The target is an anti-sigma factor antagonist from the bacterium *Lentzea*, and the binder is a nanobody. The site mixes acidic side chains, a greasy patch and exposed strand backbone, so a binder has to answer charge, shape and hydrogen bonding at once. Every structure and every verdict below comes from a model's prediction, not from an experiment; whether any of these designs really binds is unknown.

Target: MRMSEHVPDVPDSVTATEVDGVPVVRVTGEVDEHTVEPIRSALTAQFDRHSPAIVLDLCATTFFGSTGLSVLVESQQRAENQDVVFAVVAPQRAVLRPMAVTGVDRVVHVHQTLPDALAAVRIQLVS

Starting nanobody, the first working design: QVQLVESGGSLVQPGGSLRLSCAASGRTRSVNIIGWFRQAPGKEREFVAAIRLLNLRTNYADSAKGRFTLSRDNTKNTVYLQMNSLKPDDTAVYYCAARRRSGFSTEPEDYDYWGQGTQVTVSS

In silico complex, binder last:
């Protein structure tokens, strides 16, 4: 048994990395009251570093509850206060529908893919 | 400080088309929304359309839906308002405006920076 062993479910995780100098916080699994604080902490760490942009990648998120929506709004507000470009990646209905129902999608910048978000961030930062 | 310059206003016949441009310069990183407003003689400035720059989501006034389209130049801070099926009622000075907050607004007082305006006249 080796090579290509597949785990049926990926554990919940929050990772921070950089893609072409842009911080990307990636969330895997469920976003709820039990998992939200590591996400909030990761985002806060990026804001504390005063990066000119932050991308929150939710494409591997399987559930997105009201605590996730609160983090999006809080992060957008902080981005505005710090003159930071904040973008969210979420192609899936599990994230898009709660955002649409609550109107959060009118406030937070959502993109279909990470490359699309990074391209948009690059255009905004050049200005 | 953000500077906005509108261009493209002209005289056109009813049913015609016109494309307005809004070029933004200065500290544009802090601008989340570009909106278009218009003011006809003797009337208040009214909302036409707005675009959120980062993800290109748009919001249109009822009078603009189906006839006007907002877009952004992928390589610069220029927003276009494509106006089709123009009517005499569309005659106005058109202004672009920039909003630092990311939420859409139809209220002129919620916009932080304004251009000088460009005249659009629709008559035969």
């Amino acid at each position: 048994m080796r090579m290509s062993e597949h785990v049926p479910d990926v554990p919940d995780s929050v990772t921070a990395t950089e893609v072409d100098g842009v911080p990307v916080v990636r969330v895997t699994g469920e976003v709820d009251e039990h998992t939200v604080e590591p996400i909030r902490s990761a985002l806060t760490a990026q804001f504390d570093r005063h990066s000119p942009a932050i991308v929150l990648d939710l494409c591997a998120t399987t559930f997105f509850g009201s605590t996730g929506l609160s983090v999006l709004v809080e992060s957008q507000q902080r981005a505005e206060n710090q003159d930071v470009v904040f973008a969210v990646v979420a192609p899936q209905r599990a994230v898009l529908r709660p955002m649409a129902v609550t109107g959060v999608d009118r406030v937070v910048h959502v993109h279909q893919t990470l490359p699309d978000a990074l391209a948009a961030v690059r255009i905004q930062l050049v200005s | 400080q953000v500077q906005l310059v509108e261009s493209g206003g002209s005289l056109v016949q009813p049913g015609g088309s016109l494309r307005l441009s809004c070029a933004a310069s200065g500290r544009t990183r802090s601008v989340n929304i570009i909106g278009w407003f218009r003011q006809a003689p003797g009337k208040e400035r009214e909302f036409v359309a707005a675009i959120r720059l980062l993800n290109l989501r748009t919001n249109y006034a009822d009078s603009a839906k189906g006839r006007f389209t907002l877009s952004r130049d992928n390589t610069k801070n220029t927003v276009y308002l494509q106006m089709n099926s123009l009517k005499p009622d569309d005659t106005a000075v058109y202004y672009c405006a920039a909003r630092r907050r990311s939420g859409f607004s139809t209220e002129p007082e919620d916009y932080d920076y304004w251009g000088q305006g460009t005249q659009v006249t629709v008559s035969s």

Numbering is sequential along each chain, not an antibody scheme. On the target, E80, D83 and D105 supply negative charge, V85, A87, A120 and L125 form the greasy patch, and H109 sits among them. In the starting model, binder CDR1 runs along D83, Q124 and S127, CDR2 covers H109 and the patch, and CDR3 reaches E80 and V107.

### Mutant 1: G26→D

G26 opens CDR1 and makes only slight contact with target S127. The mutation gives this bare position an acidic side chain. Quick pass on G26→D: it seems to hurt binding badly, by prediction. The model finds no dependable placement for D26, so contacts cannot explain the drop. One possible reason is the added negative charge, on a site already rich in acids.

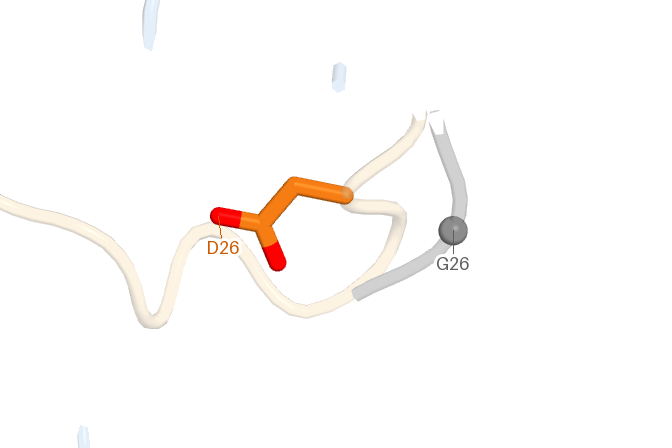
G26→D in close-up, old side chain gray and new one orange, laid onto the earlier design's pose, with no target residue close enough to draw. In every panel, a dashed line is a polar contact in that particular model; the discussion ignores those that don't recur across predictions.

### Mutant 2: V31→T/S102→G

V31, in CDR1, hydrogen-bonds through its backbone to target Q124. S102, in CDR3, packs on Q76 and hydrogen-bonds to Q76, E80 and the backbone of V107. Computationally, the binder carrying V31→T/S102→G is predicted to bind far less favorably than the working design. Neither new residue is placed reliably. Glycine has no hydroxyl to replace serine's, which may contribute, but the pair cannot be separated.

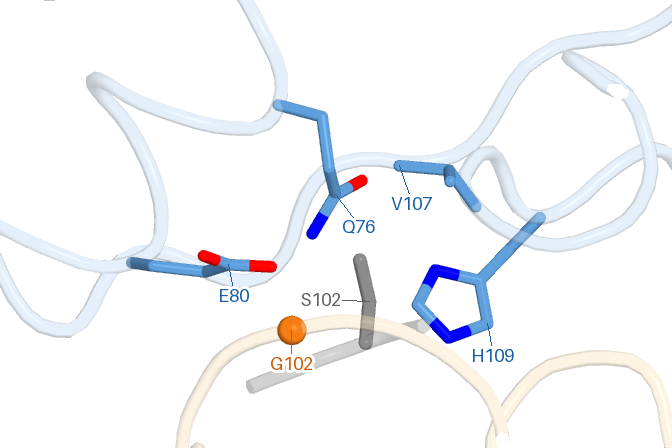
S102→G laid onto the earlier design's pose, with target Q76, E80, V107 and H109.

### Mutant 3: N32→Q

N32, in CDR1, hydrogen-bonds to target H109. Glutamine keeps the amide and lengthens the side chain. Predicted log: mut=N32→Q vs ref=the working design -> equivalent. Q32 still hydrogen-bonds to H109, although neighboring N55 loses its packing there. The retained amide probably accounts for the tie. The mutation is not carried forward.

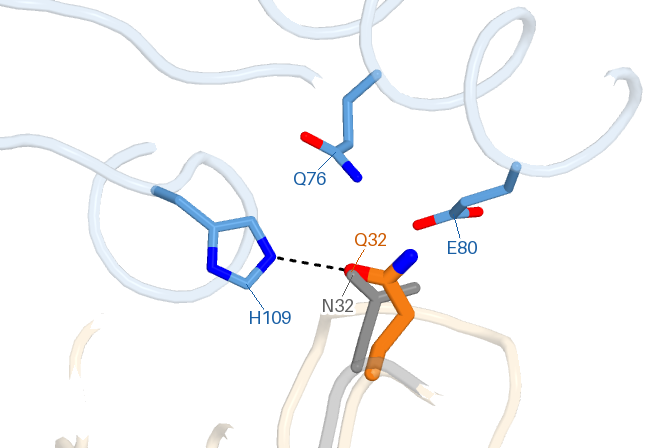
N32→Q with target Q76, E80 and H109.

### Mutant 4: T28→S/R101→G

T28, in CDR1, hydrogen-bonds to target S127 and, through its backbone, to Q124. R101, in CDR3, forms a salt bridge with E80. Relative to the working design, T28→S/R101→G is expected to make a much poorer binder of the target. The model settles on no position for either new residue. Losing the positive charge opposite E80 is the likelier cause, since serine keeps a hydroxyl, but this double mutant cannot prove it.

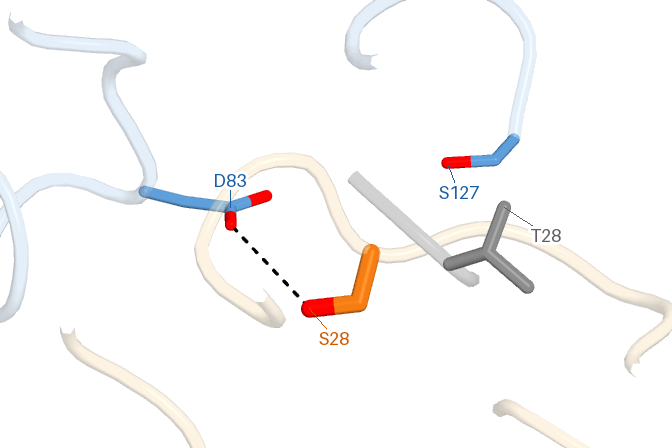
T28→S with target D83 and S127.

### Mutant 5: R29→M/R52→H/R57→K

Three arginines change together. R29, in CDR1, packs on target V85 and L125 and hydrogen-bonds to the backbone of D83. In CDR2, R52 hydrogen-bonds to the backbone of D105 and R106, and R57 forms a salt bridge with D105. The triple mutant, set against the working design, is predicted to be a far weaker binder. None of the new side chains is placed with confidence. Methionine's lack of charge may matter beside D83, but blame cannot be assigned among the three.

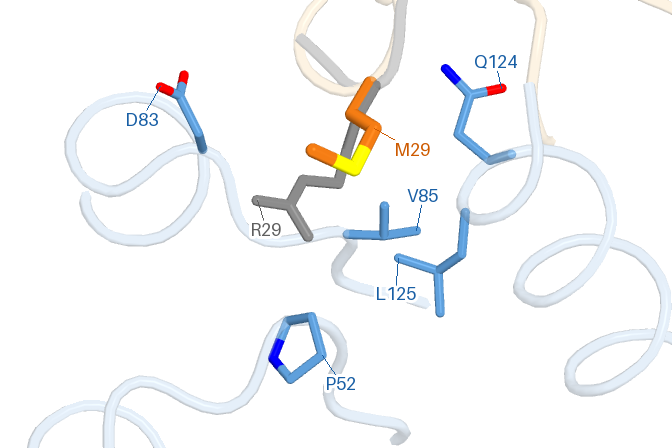
R29→M with target P52, D83, V85, Q124 and L125.

### Mutant 6: N32→T

This mutant returns to N32 and its hydrogen bond with target H109, now with a shorter side chain that lacks the amide. Predicted affinity for the target after N32→T: reduced. T32 holds no steady contact with the target. R57 gains a hydrogen bond to the backbone of D105, which evidently does not make up the difference. Threonine is probably too short to replace the amide's reach.

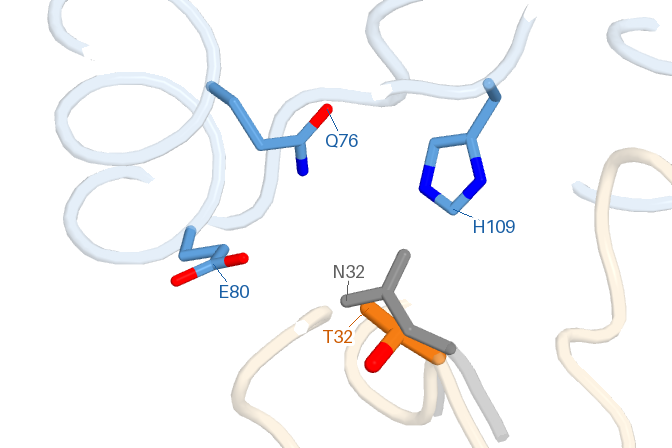
N32→T with target Q76, E80 and H109.

### Mutant 7: R101→G

Here the CDR3 half of mutant 4 is tested alone, removing the arginine that pairs with target E80. Quick pass on R101→G: predicted to hurt binding severely. G101 has no dependable placement. The single mutation is enough to produce a large loss, which fits the removal of a positive charge facing an acid. The effect of T28→S remains unknown.

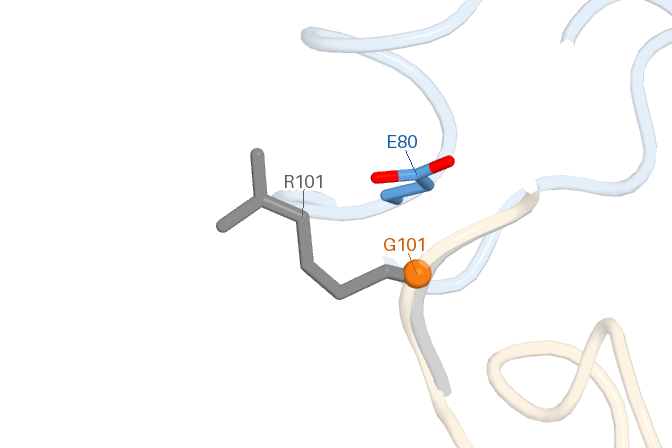
R101→G with target E80.

### Mutant 8: R52→Y

R52, in CDR2, hydrogen-bonds to the backbone of target D105 and R106 and packs on R106 and H109. Tyrosine exchanges its charge for an aromatic ring. Computationally, the binder carrying R52→Y is predicted to bind favorably compared with the working design. Y52 keeps the packing and the hydrogen bond to the backbone of R106, losing only the one to D105. Removing a positive charge from beside target R106 may help. R52→Y enters the working design.

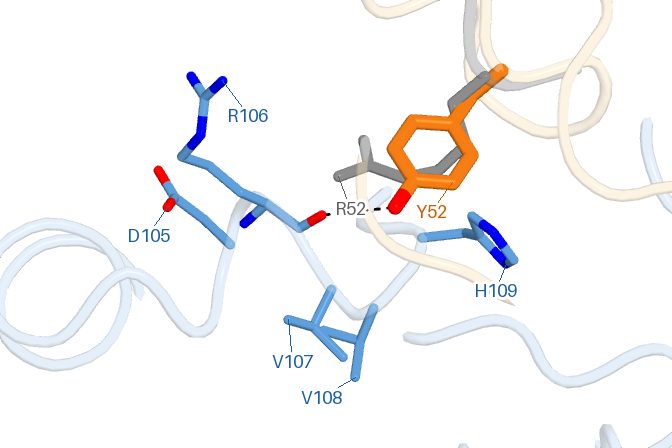
R52→Y with target D105, R106, V107, V108 and H109.

### Mutant 9: N32→V/R57→W

N32 still hydrogen-bonds to target H109. R57 now both hydrogen-bonds to the backbone of D105 and forms a salt bridge with it. Predicted log: mut=N32→V/R57→W vs ref=the working design -> worse. V32 only grazes E80 and H109, while W57 packs on R106 instead of pairing with D105. Both mutations replace polar contacts with nonpolar bulk, a plausible cause, though their shares are unknown.

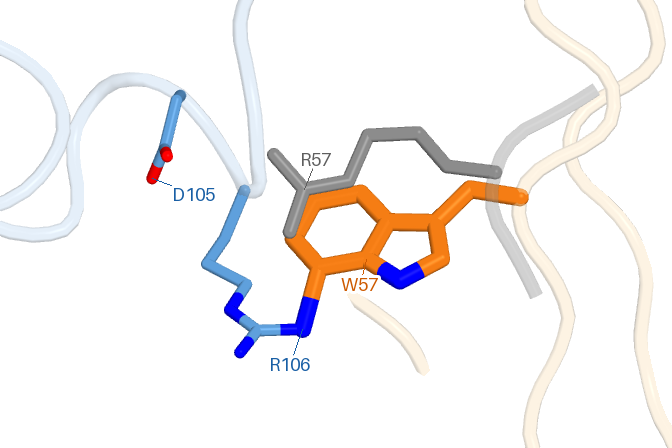
R57→W with target D105 and R106.

### Mutant 10: S30→I/N32→F/S102→G

S30, in CDR1, makes slight contact with target D83. N32 hydrogen-bonds to H109, and S102 packs on Q76 and V107 while hydrogen-bonding to E80 and the backbone of V107. Relative to the working design, this triple is modelled as a much poorer binder. I30 packs on D83 and F32 on V85 and H109, but G102 keeps only its backbone hydrogen bond to E80, and R101 loses its salt bridge there. More greasy contact seemingly does not repay the lost polar ones; the three mutations remain unseparated.

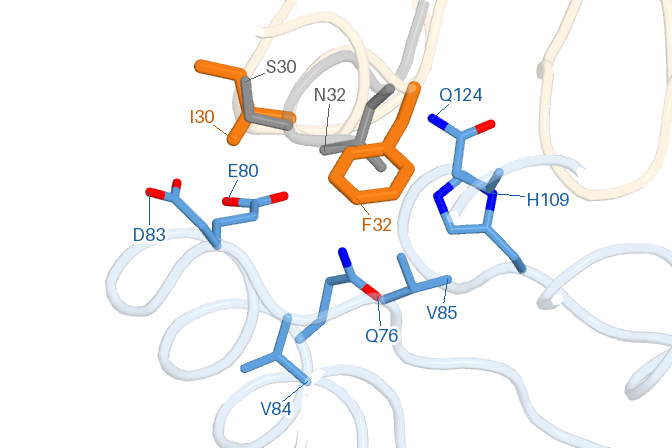
N32→F and S30→I with target Q76, E80, D83, V84, V85, H109 and Q124.

### Mutant 11: R57→L/G103→A

R57 holds target D105 by hydrogen bond and salt bridge. G103, in CDR3, lies lightly against R106. The R57→L/G103→A variant, set against the working design, is predicted to be a stronger binder of the target. L57 packs on H109 and A103 on V107, and N55 gains a hydrogen bond to the backbone of V110. Several contacts at H109 and R106 disappear. Added nonpolar packing may offset the lost charge pair, but the two mutations are not separated. Both are carried forward.

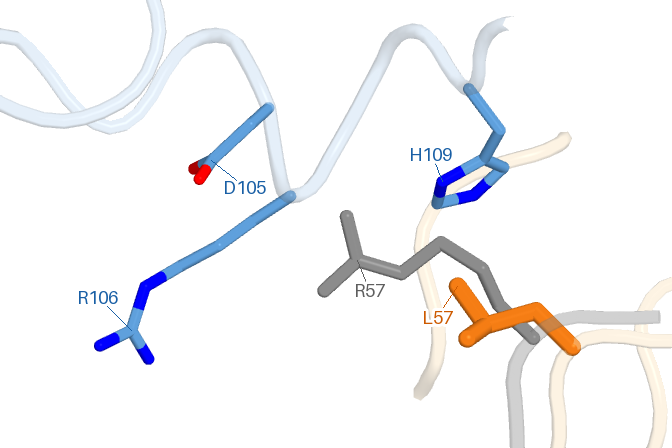
R57→L with target D105, R106 and H109.

### Mutant 12: L54→I/N55→L/R101→K

In CDR2, L54 packs on target V85, A87 and A120, and N55 hydrogen-bonds to the backbone of V110. In CDR3, R101 packs on E80. Predicted affinity for the target after L54→I/N55→L/R101→K: greatly reduced. No new residue has a trustworthy placement. Leucine at 55 cannot hydrogen-bond through its side chain, one possible cause among three.

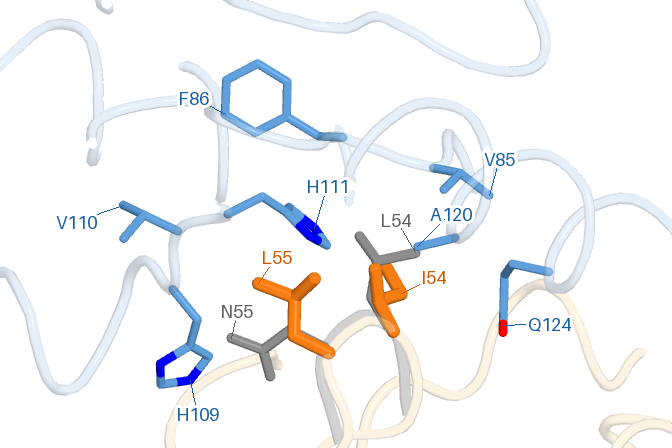
L54→I and N55→L laid onto the earlier design's pose, with target V85, F86, H109, V110, H111, A120 and Q124.

### Mutant 13: N55→D/A103→P

N55 hydrogen-bonds to the backbone of target V110, and A103 packs on V107. Quick pass on N55→D/A103→P: predicted to hurt binding heavily. D55 merely grazes H109, and P103 shifts its packing to R106. R27 also loses its salt bridge with D83. Replacing a neutral amide with a negative charge may spoil the contact with V110, but proline is a second suspect.

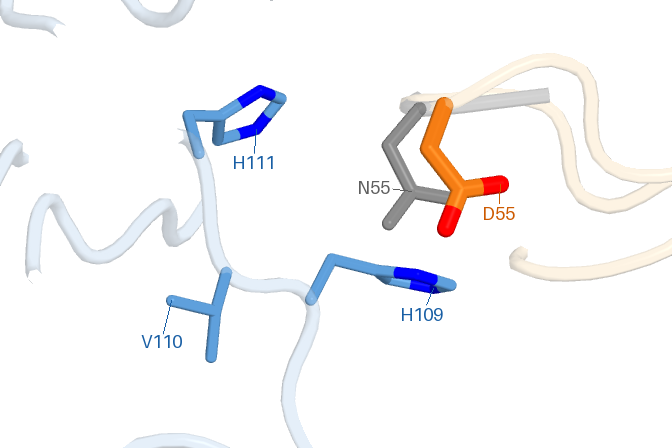
N55→D with target H109, V110 and H111.

### Mutant 14: N55→D

The same CDR2 mutation is now made alone, with A103 retained. Computationally, the binder carrying N55→D is predicted to bind far less favorably than the working design. D55 hydrogen-bonds to target H109 and packs on it, yet the bond to V110's backbone is gone, as is A103's packing on V107. The acid alone is therefore enough for a large predicted loss, which suggests that a neutral amide suits this spot better.

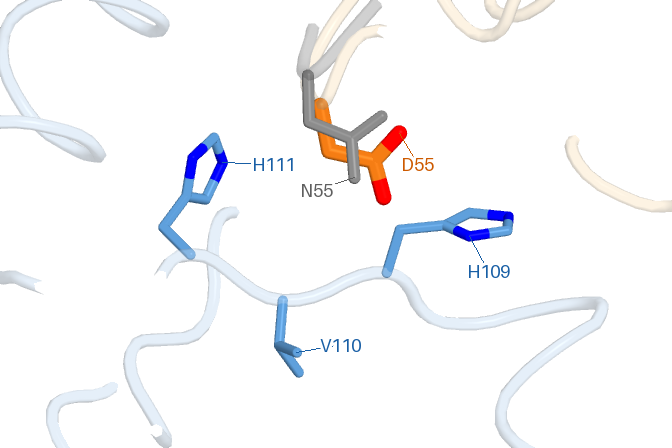
N55→D, made alone, with target H109, V110 and H111.

### Mutant 15: S30→G/Y52→T/L57→R

S30 packs on target D83, while Y52 and L57 both pack on H109. The mutations trim the first two side chains and restore arginine at 57. Predicted log: mut=S30→G/Y52→T/L57→R vs ref=the working design -> better. T52 still packs on H109, G30 barely meets D83, and R57 regains its hydrogen bond and salt bridge with D105. The recovered charge pair is a likely contributor, though the three mutations arrive together. All three are carried forward.

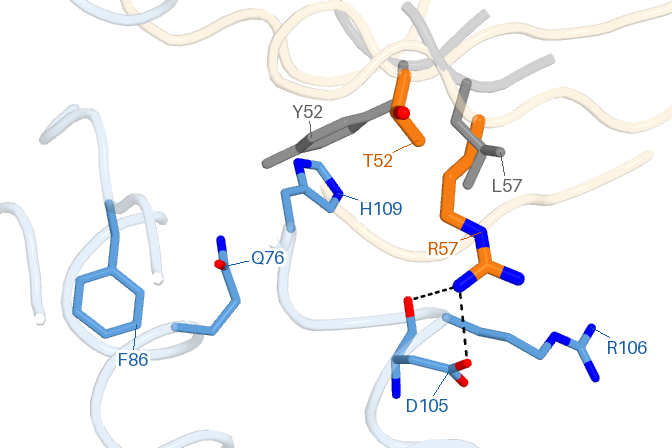
Y52→T and L57→R with target Q76, F86, D105, R106 and H109.

### Mutant 16: T28→D/N55→Y

T28 hydrogen-bonds to the backbone of target S127, packs on it, and uses its own backbone to bond Q124. N55 packs on H109 and hydrogen-bonds to the backbone of V110. Relative to the working design, T28→D/N55→Y is expected to make a much poorer binder. Neither new residue is placed reliably. Tyrosine is far bulkier than asparagine, which may disturb the fit, but the aspartate could matter equally.

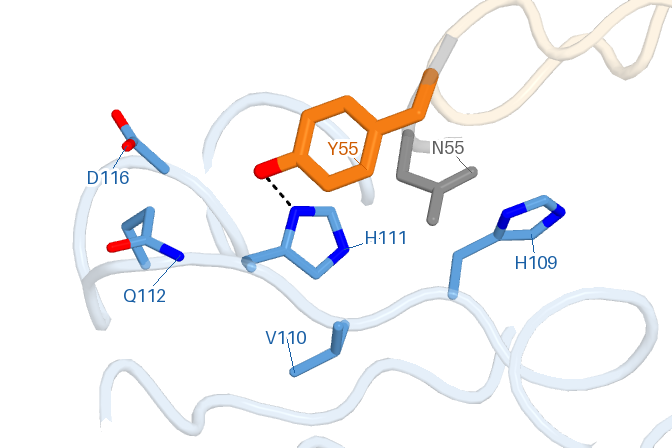
N55→Y with target H109, V110, H111, Q112 and D116.

### Mutant 17: T28→I

T28 changes alone, giving up the hydroxyl that bonds to the backbone of target S127. The T28→I variant, set against the working design, is predicted to be an equivalent binder of the target. I28 keeps its packing on S127 and its backbone hydrogen bond to Q124. Those retained contacts probably make the hydroxyl dispensable. The mutation is not carried forward.

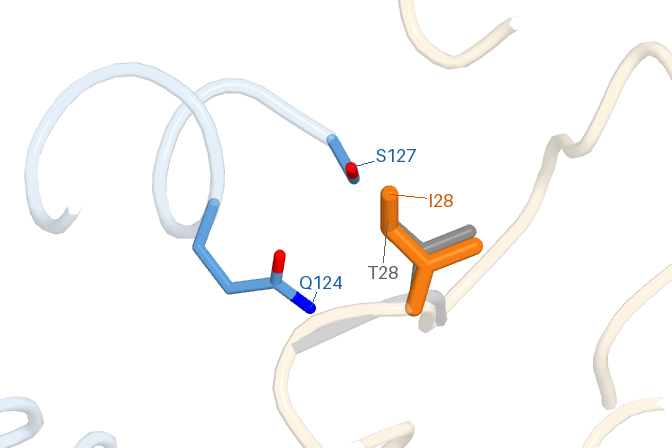
T28→I with target Q124 and S127.

### Mutant 18: G30→H/R100→H

G30 barely meets target D83. R100, in CDR3, forms a salt bridge with D83 and hydrogen-bonds to the backbone of E80. Predicted affinity for the target after G30→H/R100→H: reduced. H30 gains a hydrogen bond to D83, and H100 keeps the one to E80's backbone but loses the salt bridge. Histidine usually carries less positive charge than arginine, a likely reason, though the pair is not separated.

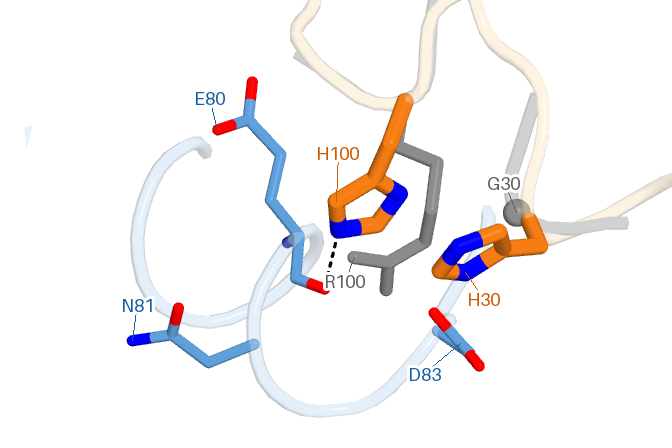
R100→H and G30→H with target E80, N81 and D83.

### The overall best

The best design is the one set by mutant 15, predicted to be far better than the start. It differs from the starting nanobody by S30→G, R52→T and G103→A; R57 left and came back.

Final nanobody: QVQLVESGGSLVQPGGSLRLSCAASGRTRGVNIIGWFRQAPGKEREFVAAITLLNLRTNYADSAKGRFTLSRDNTKNTVYLQMNSLKPDDTAVYYCAARRRSAFSTEPEDYDYWGQGTQVTVSS

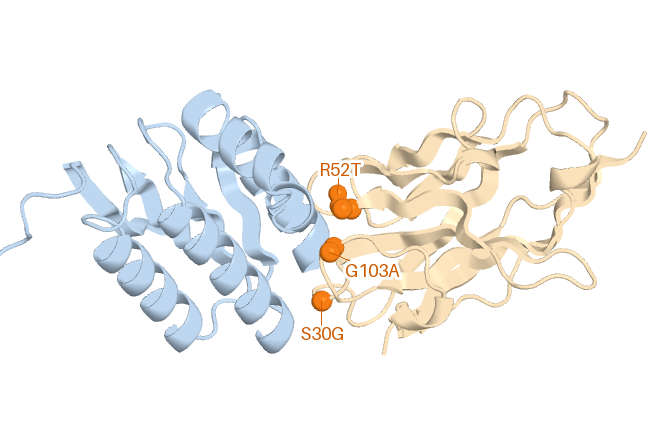
The whole final complex, target pale blue and binder pale orange, with side chains that differ from the start as orange spheres.

### What this target wants from a binder

The predictions favor positive charge against the target's acids. R101 opposite E80 has the clearest support, since its loss alone is costly. R100 facing D83 and R57 facing D105 look useful, but R57 is not indispensable: leucine there was part of an improved design.

Around H109 and V110, position 55 favors a neutral asparagine; aspartate alone is strongly disfavored, and leucine and tyrosine appear only in failing combinations. Position 32 favors an amide, asparagine or glutamine, over threonine. Position 52 does not need arginine: tyrosine improves on it, and threonine sits in the best design.

L54 covers the greasy patch and is best left as leucine, although its only replacement was tested in company. At 28, threonine and isoleucine are predicted to serve equally well. S102 also looks worth keeping, since both combinations with glycine there fail. Small residues at 30 and 103 belong to the best design, without individual proof.

The predictions advise against an acid at 26 or 55, against removing the charge at 101, and against trading polar contacts for greasy bulk without checking what is lost.